The target was SpeG from Caligidae.

Target sequence: MVDISQSGEYFYDYVNTSDIVITNSNDLANFAIKRIKKGGLLLNFGGNHRIRSAVKEDCKNIIKLVQELADYQKLSDGPSLTPEKLEEDGFGSDPAFHCKVAYDGDKCVGYALYFYGFSTFYGRNAYMEDLYVSNNYRDKGIGSDLWRSAVKETLEKGCTTFDFSVLGDNFERH

Starting minibinder sequence: ELKLGETEAVDYPLNLDGERQPARVTLRRVRNERGEPIVDVSLTFLPPDVEVEEPPDPLIIRFR

All structures and effects on binding described here were predicted by computation, not measured in a laboratory.

## Mutant 1

V39M+D57E+R62M was applied to the starting binder, the first parent. Its V39 had formed a backbone hydrogen bond with target V166, while in the loops D57 had bonded to target T23 and N24, and R62 had touched target Y14.

The combination was predicted to boost binding and became the parent. The binder shifted: M39 kept the backbone bond and reached target F171, E57 met target H174, and M62 paired its backbone with target N170. Binder E8 also gained a salt bridge to target R173. Engaging the target's C-terminal segment probably helped, although no single replacement could be credited.

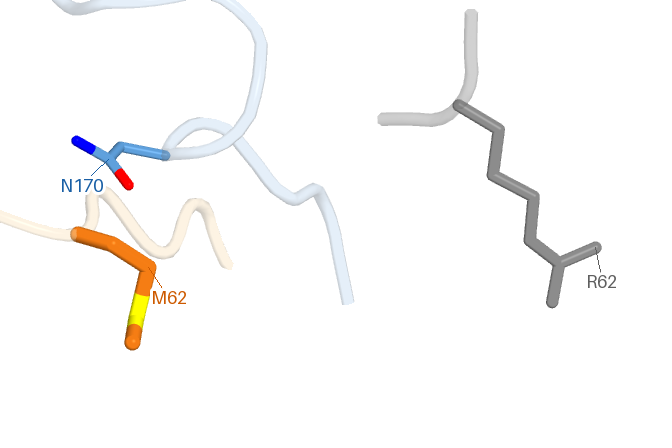
R62M near target N170, with the old binder overlaid on the new pose (old side chain gray, new orange, target residues blue). In every panel, a dashed line is a polar contact in that particular model; the text goes by what most predictions agree on, which may be fewer bonds.

## Mutant 2

L16Y+L43W+F45M altered three hydrophobic strand residues that converged on target V151. Binder L43 also touched target W147 and F162, and F45 reached target L155, C159 and T160.

Affinity was expected to fall sharply, and the parent was kept. The mutant could not be placed reliably on the target. The larger tyrosine and tryptophan may have overcrowded a closely fitted hydrophobic patch.

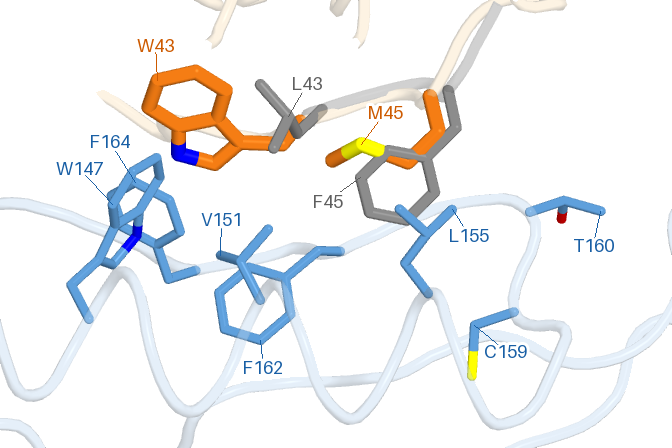
L43W+F45M overlaid on the parent's pose, near target W147, V151, L155 and F162.

## Mutant 3

In S42R+R64Q, the outgoing serine had hydrogen-bonded to target D163, and the terminal arginine had rested against target L167.

This pair was expected to enhance affinity and was carried forward. R42 formed a salt bridge with target D163 and lay along T161, while Q64 touched target Y72 as well as L167. A long, positive side chain plausibly suited the acidic site better than serine, though either replacement could have contributed.

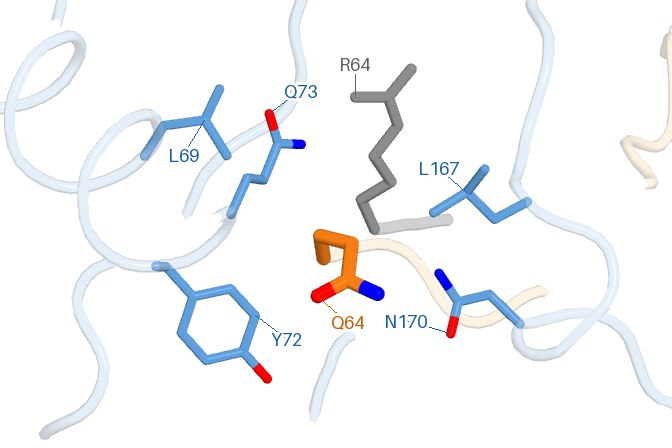
R64Q among target L69, Y72, Q73 and L167.

## Mutant 4

M39V+R42S+M62R restored three starting residues. In the parent, M39 touched target F171, R42 paired with target D163, and M62 contacted target T23 through N26 and N170.

The reversions were predicted to diminish binding greatly and were discarded. In a shifted pose, V39 lost target F171, S42 offered target D163 only a hydrogen bond, and R62 returned to target Y14. Losing the salt bridge or the C-terminal contacts could have been responsible.

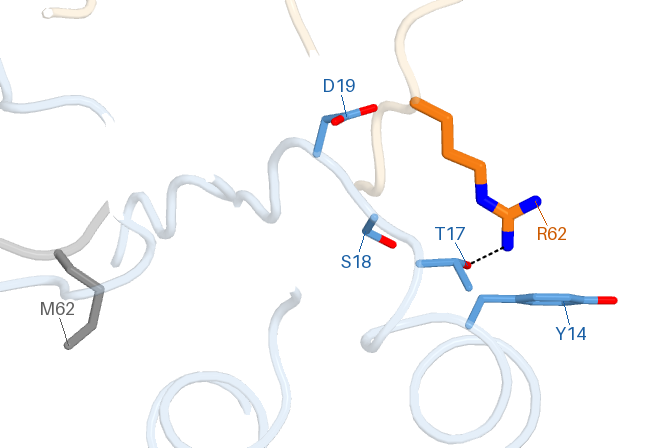
M62R near target Y14, T17 and D19, with the old binder overlaid on the new pose.

## Mutant 5

L16V+F63N+Q64E changed the first strand and the tail. L16 had touched target V151, F63 had nestled among target residues including I22, L131, Y132 and V133, and Q64 had met target Y72 and L167.

A large reduction in affinity was expected, so the parent stood. V16 moved to target F45, K152 and L155, N63 to target D19, and E64 to target M1, close to the like-charged D3. Removal of an aromatic anchor and charge repulsion were both plausible causes.

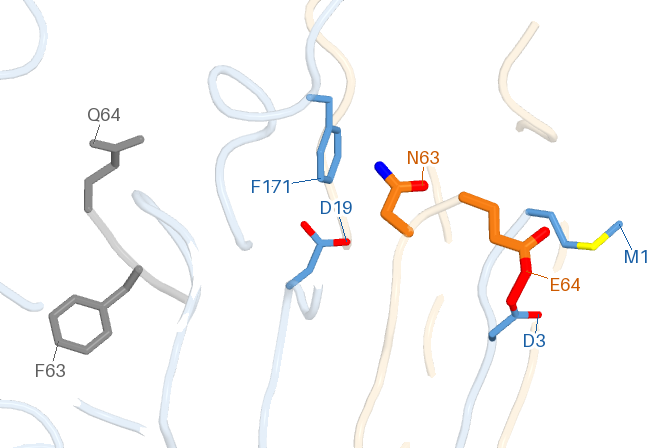
F63N+Q64E with target M1, D3, D19 and F171, the old binder overlaid on the new pose.

## Mutant 6

E54T+P55T+P58Y fell within one binder loop. E54 and P55 had only grazed target T17 and S18, respectively, and P58 had contacted target I36.

Binding was predicted to diminish markedly, and the replacements were dropped. Both threonines met target Q6, and Y58 spread across the target's N-terminal region, hydrogen-bonding to the S7 and G8 backbone. The binder shifted, and its L59 lost backbone pairing with target V21. Removing two prolines may have loosened a loop that supported the parent's pose.

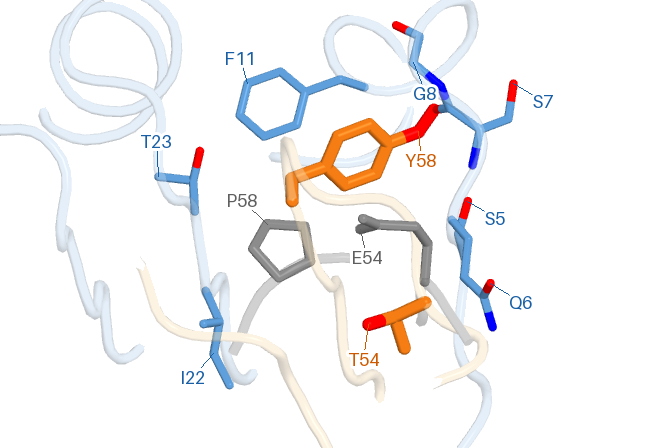
P58Y+E54T near target Q6, S7, G8 and F11, with the old binder overlaid on the new pose.

## Mutant 7

Next came E57M+M62Q+F63I. The parent's E57 lay against target H174, M62 paired with the target N170 backbone, and F63 occupied the site around target L131 and V133.

The set was expected to reduce affinity severely and was not retained. All three positions relocated toward the target's N-terminus: M57 to the area of target F11 and Y12, Q62 to target D3 and T17, and I63 to target V2 and D19. These contacts apparently could not make up for those surrendered.

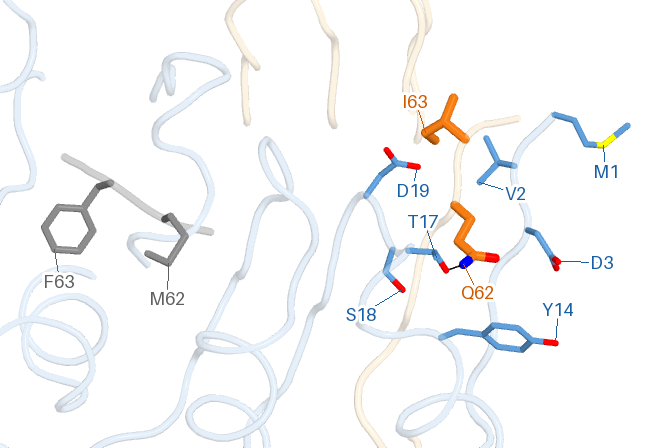
M62Q+F63I near target V2, D3, T17 and D19, with the old binder overlaid on the new pose.

## Mutant 8

M39V+M62R replaced two methionines, the first in contact with target V166 and F171, the second with target T23 through N26 and N170.

Predicted binding was essentially unchanged, and the parent stayed. V39 still reached target F171, while R62 kept the backbone bond to target N170 and added a salt bridge to E172. The methionines thus appeared dispensable. Mutant 4 differed from this one only by R42S, which pointed to binder R42 as an important support for the pose.

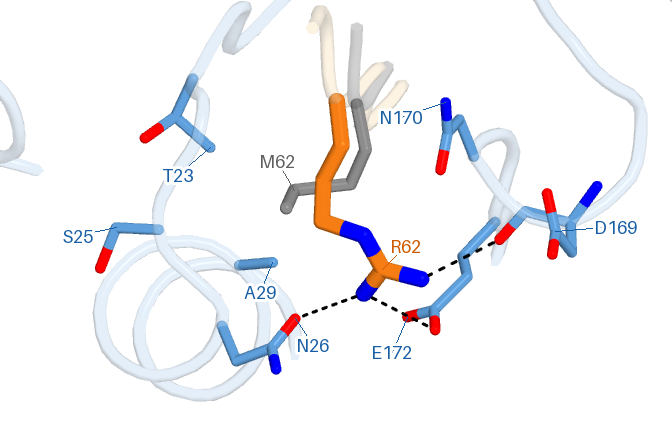
M62R among target N26, A29, N170 and E172.

## Mutant 9

R42K+L43Q changed neighbors on the binder's third strand. R42 had formed the salt bridge to target D163, and L43 had leaned on target W147 and V151.

The pair was predicted to diminish binding and was set aside. K42 preserved the salt bridge, whereas Q43 stayed beside target W147 but lost V151. A polar amide on this hydrophobic surface was the likelier cost, although lysine was not tested alone.

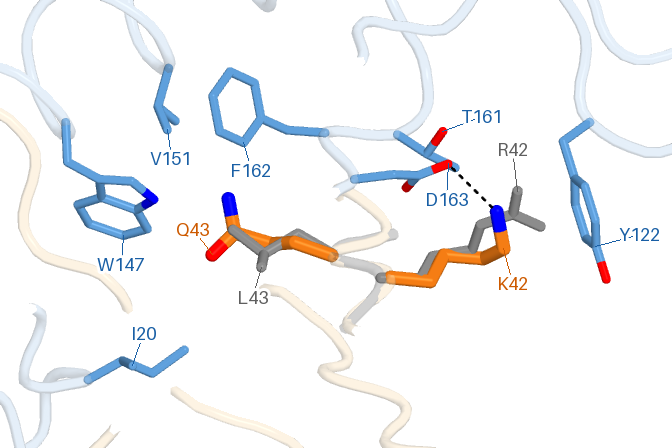
R42K+L43Q beside target W147, V151, F162 and D163.

## Mutant 10

Before F45M+L59V, binder F45 had covered target V151, L155, C159 and T160, and L59 had touched target I20, F171 and R173.

Reduced affinity was expected, leaving the parent in place. M45 lost target V151 and C159, and V59 held only a backbone bond, now to target I22, as the binder shifted. The flexible methionine and shorter valine probably filled their sites less completely.

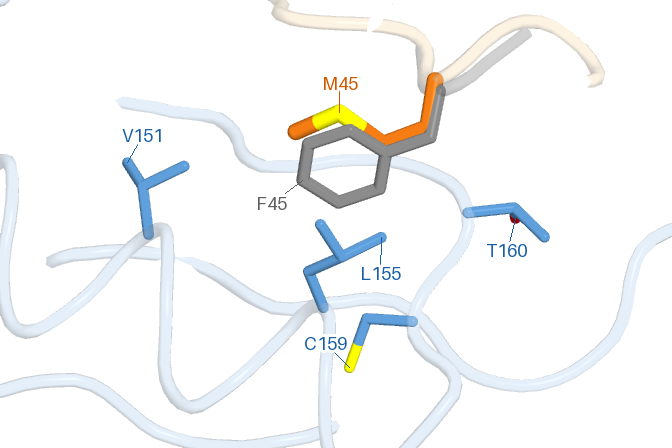
F45M near target V151, L155, C159 and T160, with the old binder overlaid on the new pose.

## Mutant 11

L16D+M39S+E54S introduced short polar side chains. L16 had contacted target V151, M39 had lain against target F171, and E54 had just brushed target T17.

These replacements were predicted to diminish binding drastically and were not kept. No dependable pose emerged to explain the result, but stripping two hydrophobic contacts and placing a charge near target V151 were likely liabilities.

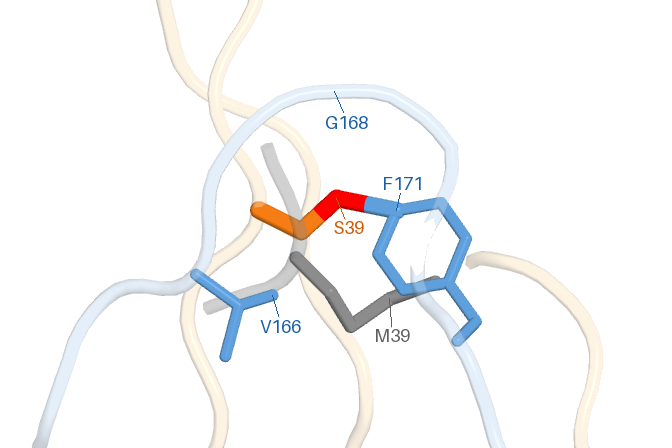
M39S with target V166, G168 and F171.

## Mutant 12

E1L+E57F+M62I involved one position, E1, without a consistent target partner. E57 had touched target H174, and M62 had contacted target N170 and T23 through N26.

The mutant was expected to reduce affinity, and the parent remained. L1 made only glancing contact with target M1, F57 moved to target G8 and Y12, and I62 paired with the target D3 backbone. Movement away from the target's C-terminal segment again seemed the likely cost.

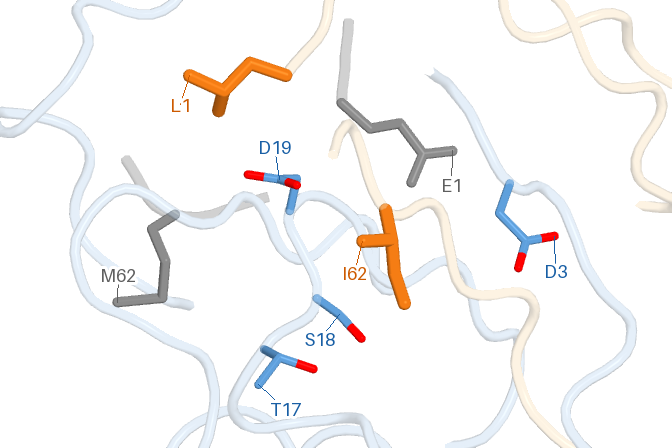
M62I+E1L with target D3, T17 and D19, the old binder overlaid on the new pose.

## Mutant 13

E1A+R42Y+E57Q removed three charges. E1 had no lasting contact, R42 had engaged target T161 and D163, and E57 had adjoined target H174.

Diminished binding was predicted, so none was adopted. A1 remained unengaged, Y42 touched target D163 without a salt bridge, and Q57 moved to target G8 and Y12 in a shifted pose. The result fitted a preference for positive charge at binder position 42, though E57Q may also have mattered.

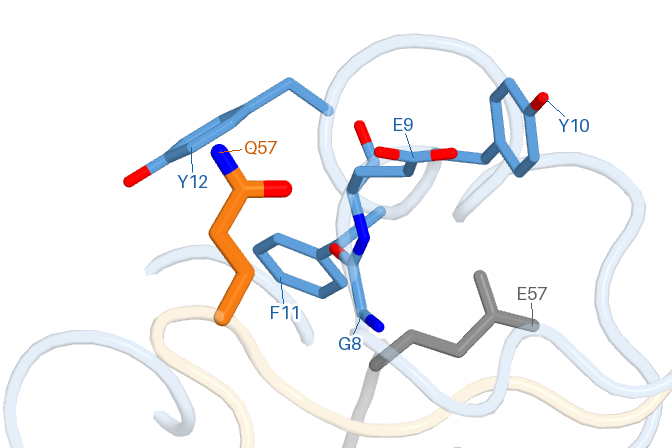
E57Q near target G8, F11 and Y12, with the old binder overlaid on the new pose.

## Mutant 14

P37E+M39V+M62R changed three residues whose backbones hydrogen-bonded to target G168, V166 and N170, respectively.

Together they were expected to enhance affinity, and this mutant became the parent. All three backbone bonds persisted, R62 formed a salt bridge with target E172, and binder E36 gained contact with target L167. Since mutant 8 had carried the other two replacements with little effect, the gain pointed to P37E. Glutamate made no new contact of its own, but removing proline may have let the strand settle more comfortably against the target.

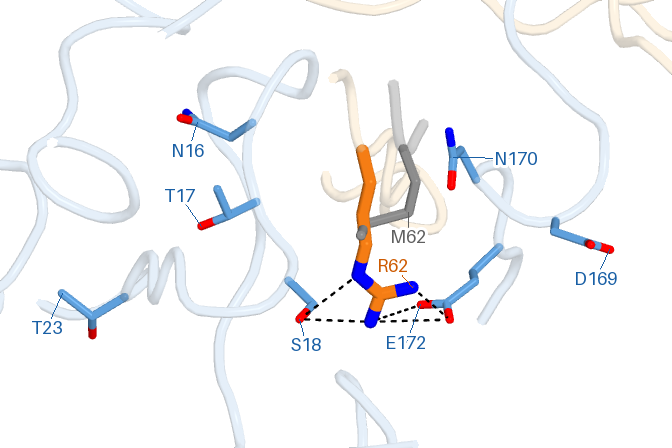
M62R beside target D169, N170 and E172.

## Mutant 15

L2M+P55F+P58F was built on the new parent, where L2 touched target F171, P55 had no regular partner, and P58 skimmed target H174.

A steep drop in binding was predicted, and the parent was retained. F55 met target Q6 and F58 lay across target S5 through G8 and F11, while M2 left target F171. The shift also separated binder E8 from target R173 and binder L43 from target W147. As in mutant 6, exchanging the loop prolines appeared to favor a poorer pose.

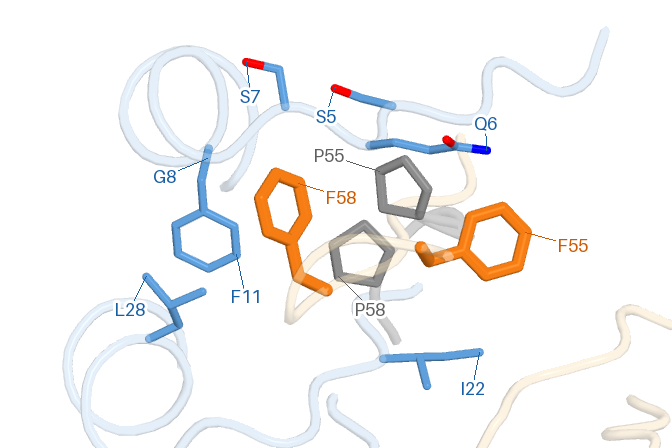
P58F+P55F near target Q6, S7 and F11, with the old binder overlaid on the new pose.

## Mutant 16

In L43M+I61W+R62T, the original L43 had touched target W147, I61 had sat against target F164 and V166, and R62 had bonded to target N170 and E172.

The replacements were expected to reduce affinity substantially and were rejected. M43 kept its contacts, but W61 moved to target F171 and T62 to target H174, and binder I60 lost its backbone bond to target E172. Tryptophan may have been too bulky for the isoleucine site, displacing the fourth strand.

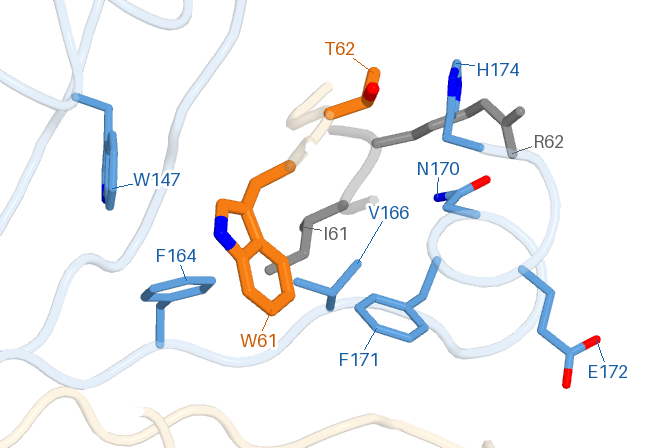
R62T+I61W near target F164, V166, F171, E172 and H174.

## Final design and target preferences

Mutant 14 was the best design overall. It differed from the start by P37E+S42R+D57E+R64Q, which together were predicted to boost binding greatly.

Final sequence: ELKLGETEAVDYPLNLDGERQPARVTLRRVRNERGEEIVDVRLTFLPPDVEVEEPPEPLIIRFQ

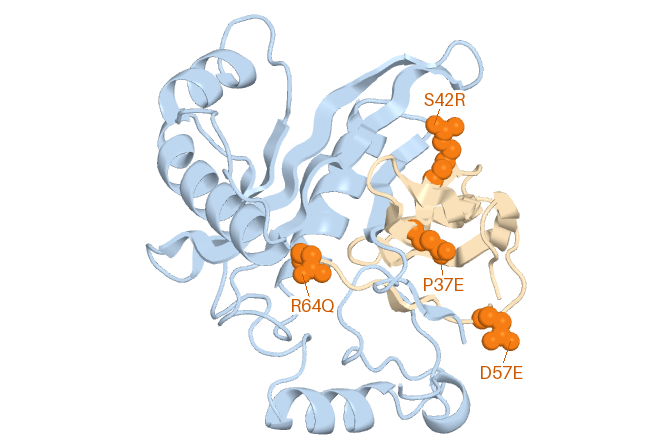
The final complex, with the target pale blue, the binder pale orange and side chains that differ from the start as orange spheres.

The predictions favored a binder whose residues 37 to 45 paired backbones with target T160 to G168, and whose residues 60 and 62 paired with target E172 and N170. Hydrophobic side chains accompanied this pairing: binder L16, L43 and F45 covered target W147, V151 and L155, V39 and L59 met target F171, I61 fitted against target F164 and V166, and F63 reached target L131.

Positive charge at binder position 42, opposite target D163, was the clearest side-chain preference, and glutamate was favored over proline at 37. Binder E8, D17 and R62 supplied further salt bridges to target R173, K152 and E172, although methionines at 39 and 62 served about as well as valine and arginine.

The predictions disfavored mutants that put polar or much larger residues at the hydrophobic positions, gave up binder F45 or E57, or replaced the prolines at 55 and 58, though these replacements were only tested in combinations. New contacts near the target's N-terminus repeatedly accompanied weaker predicted binding, so preserving the pairing with its C-terminal strands appeared more valuable than adding contact elsewhere.